The target is heat shock protein 67B2 from the mosquito Nyssorhynchus, or possibly one domain of it.

Target sequence: MSAIATYEEVLDLPNHPEKLLIDVRNPDELAETGKIPTSINIPLPQLEEGLKLAEPEFKTRYGREKPANETEIIFHCKMGGRAQKATDLAASLGYTNARNYKGSWTEWAAKQQEATK

Starting binder, a 73-residue minibinder: QQQGYEEEEDDDLGYKNEDELPNPRARYYFQEFRDDARFVRRQFKEEGRSPEELRAFLRRGRQDYRRKIRRYQ

Folding the sequences together gives this model.
Amino acid sequence: MSAIATYEEVLDLPNHPEKLLIDVRNPDELAETGKIPTSINIPLPQLEEGLKLAEPEFKTRYGREKPANETEIIFHCKMGGRAQKATDLAASLGYTNARNYKGSWTEWAAKQQEATK
Amino acid sequence: QQQGYEEEEDDDLGYKNEDELPNPRARYYFQEFRDDARFVRRQFKEEGRSPEELRAFLRRGRQDYRRKIRRYQ
Repeated sequence: MSAIATYEEVLDLPNHPEKLLIDVRNPDELAETGKIPTSINIPLPQLEEGLKLAEPEFKTRYGREKPANETEIIFHCKMGGRAQKATDLAASLGYTNARNYKGSWTEWAAKQQEATK
Repeated sequence: QQQGYEEEEDDDLGYKNEDELPNPRARYYFQEFRDDARFVRRQFKEEGRSPEELRAFLRRGRQDYRRKIRRYQ
């Protein structure tokens, strides 16, 4: 499995409820731009603590089941840098299928705008 | 040859440095863009993606950061 997720893979996520997309931007960024469908927001400074929560607390805080170690988790941010840090952190915590949507919001917005032409 | 992957002052957000940005949130996003731009330049170079594609990606990302910084001015 590639460590880099593509726009097409992220676009298809509504068809894959077993995968998890985590936006590691700050909430004020999401308030300004919106979100990628299916994503949950865990700001990078809170990510380690968030991923260490027990299953019921994770569900309560983020509205999604806590991922298993083998769950495909895709991280994204604005331009890929924070998401790479998130991917490396998740791997260090035992998540064996963490991936970086490196194009992140910058690519998503551009391609979504092209799709509405 | 670097082939256009080097950091350029034209990629800055229109401020010489964060001291021109007294608002802490604006200063934070100024610094975040610089970190992101450095990451993106390295990644495009390692992947062999063209300098033209790199400049377009950076320009789009910079627009978002400039807009956010302006709102905190």

The target's site centred on a loop carrying Lys78, Met79 and Gly80, followed by Gly81 and Arg82. Asn26 and the acidic Asp28, Glu29 and Glu32 formed one flank, and Lys102 and the helix bearing Thr106 formed the other. The binder met this surface with its second and third helices. All structures and binding outcomes here were predicted by computer, not measured.

## Trial 1: E7N and Q31R

The paired swaps E7N and Q31R ranked better than the starting design and were carried forward. Neither binder position, one in a loop and one in helix 2, touched the target steadily before or after, and the binder's Phe39 lost contact with target Lys102. The contacts explained neither the gain nor which swap mattered.

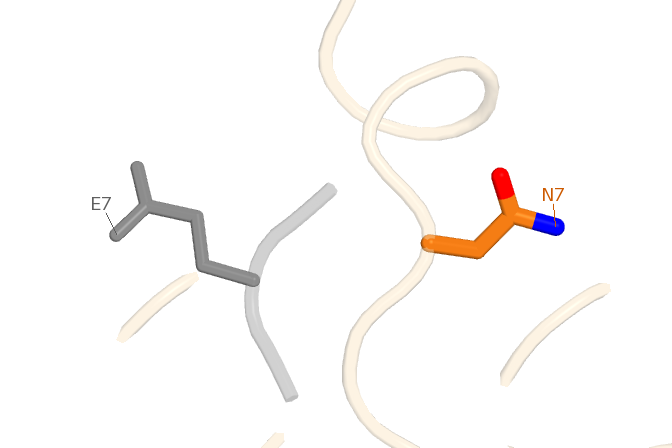
E7N, with the old binder laid onto the new pose and no target residue close enough to draw; close-ups show old side chains gray, new ones orange and target residues blue. The close-ups each come from a single predicted structure, whose polar contacts are dashed; a bond that most other predictions lack is treated as absent in the text.

## Trial 2: E47I

With E47I, computed binding fell sharply below the best design so far. Glu47, in the binder's helix 2, had formed a salt bridge with target Lys102, and the variant could not be placed reliably. Isoleucine has no charge to offer a lysine, so the lost pairing was the likely cause.

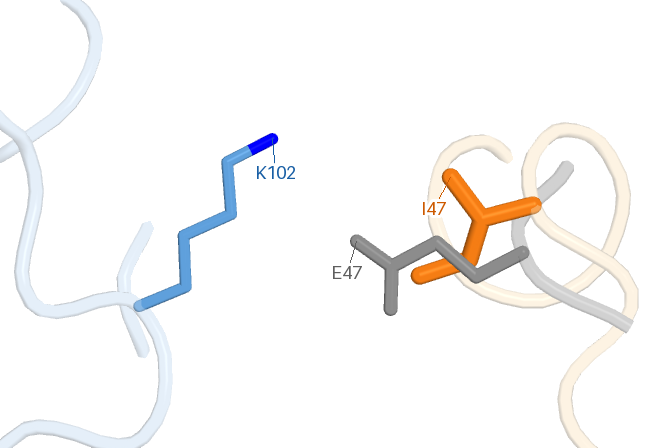
E47I beside target Lys102.

## Trial 3: R60F

R60F ranked worse and was dropped. In helix 3, the binder's Arg60 had rested against target Ala110, while phenylalanine reached Thr106 and Ala109 as well. Elsewhere the binder gained contacts with target Lys78 and Lys102, but its Tyr65 came away from Met79. A wider footprint at the edge may have cost packing at the centre.

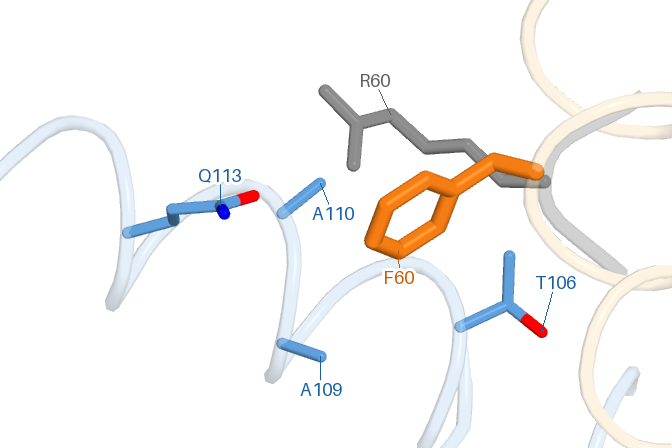
R60F with target Thr106, Ala109, Ala110 and Gln113.

## Trial 4: D36T and Q43K

Together, D36T and Q43K were expected to hurt badly, and neither was kept. In helix 2, the binder's Asp36 had lain against target Met79 and hydrogen-bonded to the Gly81 backbone, while its Gln43 had hydrogen-bonded to Lys102. The variant had no dependable pose. Threonine might miss the backbone, and lysine might repel Lys102, but the two effects could not be separated.

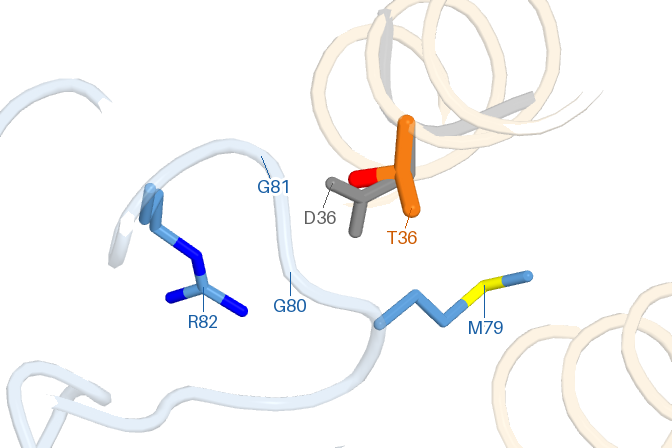
D36T, laid onto the earlier design's pose, with target Met79, Gly80, Gly81 and Arg82.

## Trial 5: V40A

V40A left computed binding about level, so valine stayed. The smaller alanine gave up this helix 2 position's contact with target Met79, while the binder's Gln43 settled against Lys102. The valine contact appeared dispensable, perhaps because other binder residues also covered the methionine.

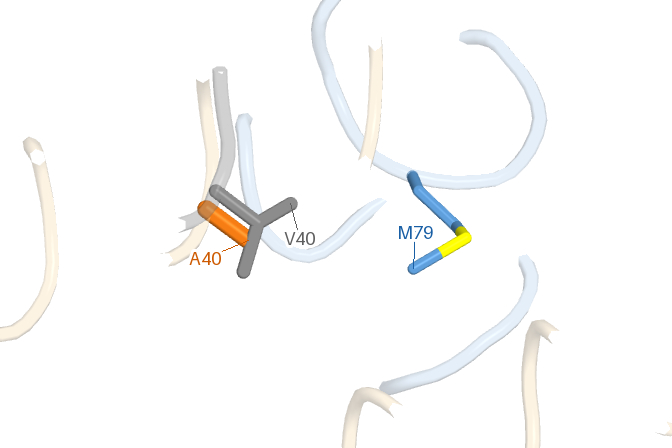
V40A beside target Met79.

## Trial 6: F39R

Computed binding went down with F39R, which was set aside. The binder's Phe39, in helix 2, had lain across target Gly80, Gly81 and Gln84. Arginine kept Gly80 and hydrogen-bonded to the Met79 backbone, but lost the rest; the binder's Val40 contact with Met79 and Gln43 hydrogen bond to Lys102 also disappeared. Glycines leave backbone exposed, and a flat ring probably covered it better than a flexible chain.

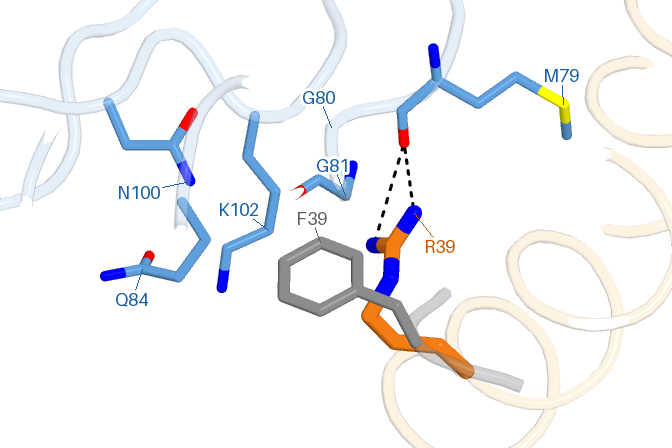
F39R with target Met79, Gly80, Gly81, Gln84 and Lys102.

## Trial 7: Q43K and G61Q

The combination of Q43K and G61Q ranked far worse and was discarded. The binder's Gln43 had hydrogen-bonded to target Lys102, and its Gly61, in helix 3, had only grazed Met79 and Thr106. The variant's placement was uncertain. Charge repulsion was again plausible, but so was crowding by the new glutamine, and Q43K was never tested alone.

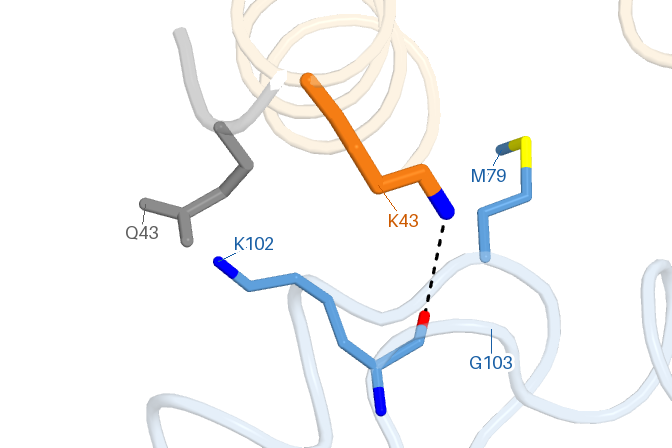
Q43K with target Met79, Lys102 and Gly103.

## Trial 8: D64V

D64V sent computed binding steeply down and was not kept. Asp64, in the binder's helix 3, had sat against target Lys78, and valine yielded no trustworthy complex. The swap removed a negative charge beside a lysine and added a branched residue that helices accommodate less well; either could have contributed.

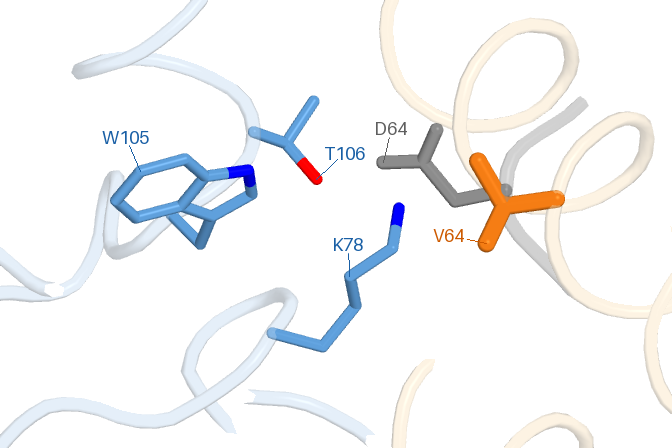
D64V with target Lys78, Trp105 and Thr106.

## Trial 9: Y28R

Y28R was expected to hurt greatly, so tyrosine remained. The binder's Tyr28, in helix 2, had only brushed target Asn26 and Arg82 in the best design so far, yet the variant could not be positioned with confidence. Such light contacts did not explain so large a loss.

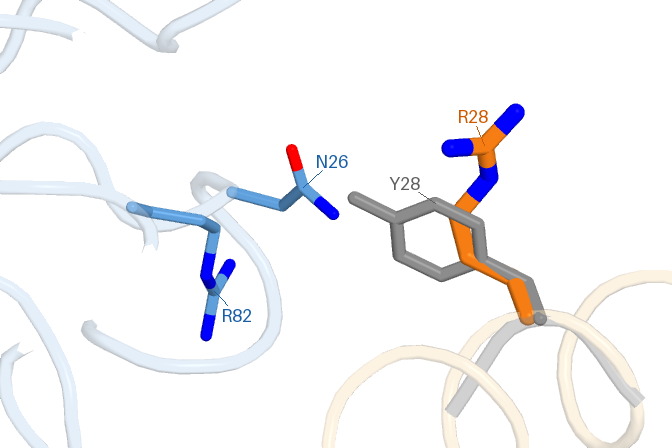
Y28R, laid onto the earlier design's pose, with target Asn26 and Arg82.

## Trial 10: Y29R

Y29R ranked far below the best design so far and was dropped. The binder's Tyr29, in helix 2, had hydrogen-bonded to target Asn26 and Asp28 while leaning on Asp28 and Glu29. Arginine might seem suited to these acids, but no reliable pose emerged. The ring's shape and hydroxyl apparently mattered more than complementary charge.

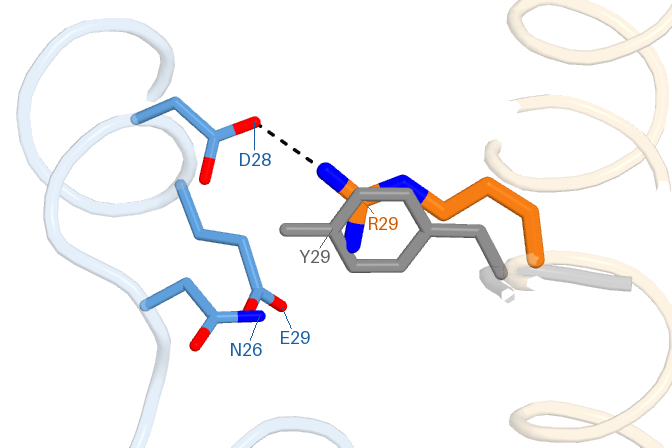
Y29R with target Asn26, Asp28 and Glu29.

## Trial 11: Y28T

Computed binding dropped a long way with Y28T, which was also discarded. Threonine replaced the binder tyrosine that skimmed target Asn26 and Arg82, and the pose again became uncertain. Since both a long charged and a short neutral replacement fared badly, the ring may have supported the binder's local shape, something the target contacts could not show.

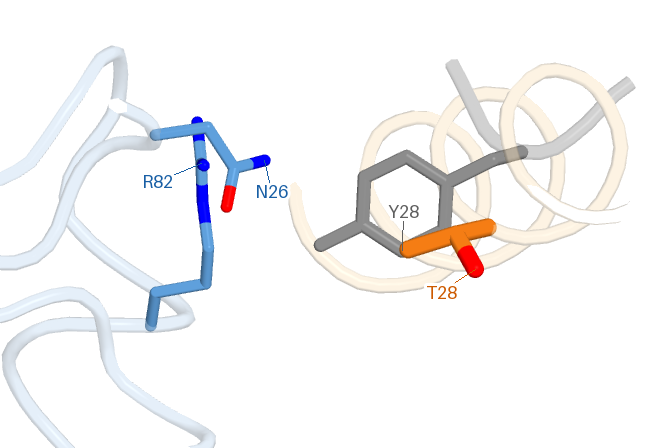
Y28T with target Asn26 and Arg82.

## Trial 12: F57I

The swap F57I ranked much worse and was not carried forward. From helix 3, the binder's Phe57 had spanned target Met79, Gly103, Thr106 and Glu107. The isoleucine variant had no convincing placement. Although still hydrophobic, the smaller branched side chain probably could not bridge that surface.

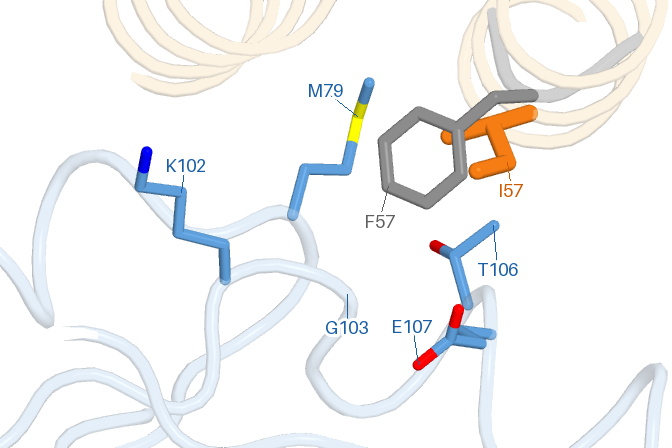
F57I with target Met79, Gly103, Thr106 and Glu107.

## Trial 13: P51I

P51I was expected to help and joined the best design so far. Neither proline nor isoleucine at this helix 3 position touched the target steadily, so contacts offered no explanation. An indirect effect on the binder's helix was possible.

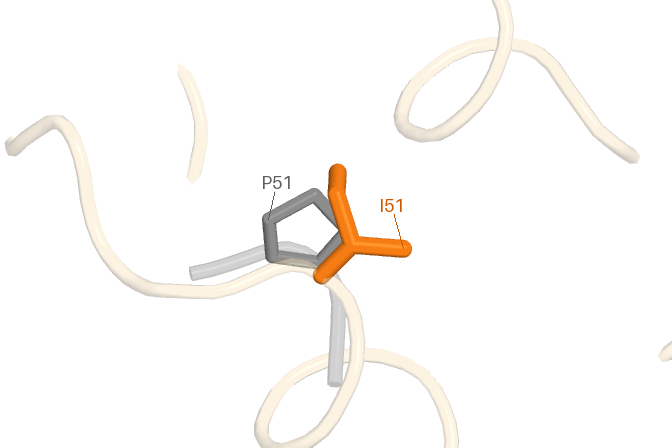
P51I, with no target residue close enough to draw.

## Trial 14: F39I

With F39I, the design ranked far worse, and phenylalanine stayed. The binder's Phe39 had by then been covering target Gly80, Gly81, Gln84 and Lys102, whereas isoleucine left the pose in doubt. Taken with F39R, this suggested that the position needed a broad, flat ring and that hydrophobicity alone was not enough.

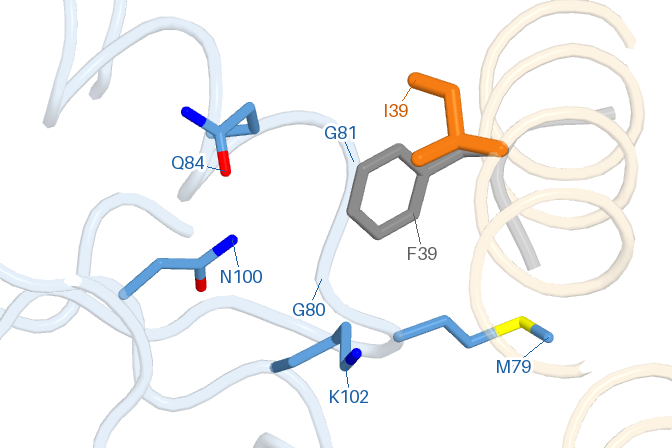
F39I with target Met79, Gly80, Gly81, Gln84 and Lys102.

## Trial 15: F33V

F33V lowered computed binding by a wide margin and was dropped. The binder's Phe33, in helix 2, had pressed against target Met79, which valine no longer reached steadily. Binder Tyr65 also lost Met79, and Phe57 lost Glu107. New contacts elsewhere, including a salt bridge from binder Asp64 to target Lys78, did not compensate, suggesting that enclosing the methionine mattered more.

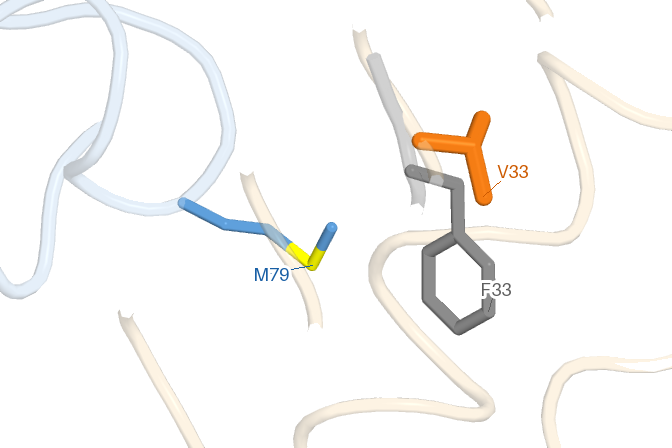
F33V beside target Met79.

## Trial 16: K68Q

Computed binding went up with K68Q, and the swap was kept. The binder's Lys68, in helix 3, had formed salt bridges with target Asp28 and Glu32. Glutamine gave these up, kept a hydrogen bond to the Asp28 backbone, added one to its side chain and touched Glu29. Meanwhile the binder's Arg67 moved against target Glu32. A neutral amide may have fitted well here because nearby arginines could supply the charge.

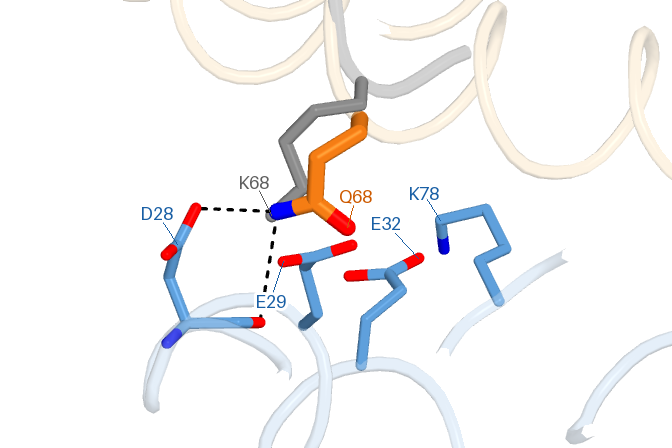
K68Q with target Asp28, Glu29, Glu32 and Lys78.

## What this target wants

The best design overall carried E7N, Q31R, P51I and K68Q. It ranked far better than the start, with a confidently predicted interface.

Final binder: QQQGYENEEDDDLGYKNEDELPNPRARYYFREFRDDARFVRRQFKEEGRSIEELRAFLRRGRQDYRRQIRRYQ

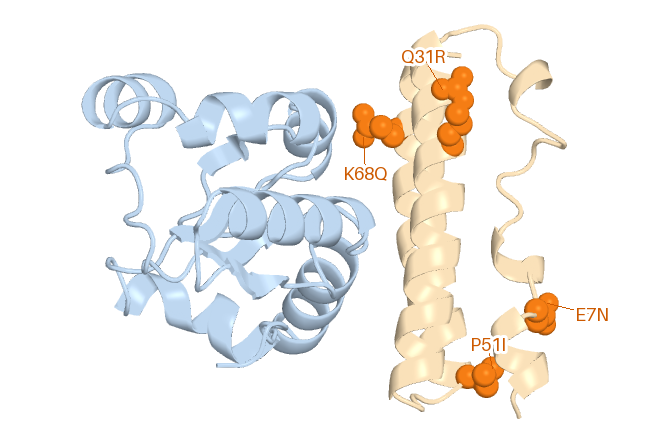
The final complex, with the target pale blue, the binder pale orange and side chains that differ from the start as orange spheres.

The predictions favored aromatic binder residues around the target's central loop: Phe33 and Phe57 against Met79, and Phe39 across Gly80 and Gly81. Binder Tyr65 and Asp36 also met this loop, though neither was tested alone, while position 40 tolerated alanine.

On the flanks, they favored keeping the binder's acidic Glu47 and Asp64 beside target Lys102 and Lys78. Facing the acidic patch, they favored binder Tyr29 and Gln68, with the untested Arg67 and Arg71 pairing with target Glu32. Binder Tyr28 was worth keeping despite its light contact.

The predictions argued against replacing these aromatics with branched residues or arginine, making those acids hydrophobic, or trading Arg60 for phenylalanine. Lysine at binder position 43 remained suspect but unproven. Extra contacts alone did not ensure better computed binding, and some gains came from positions with no steady target contact.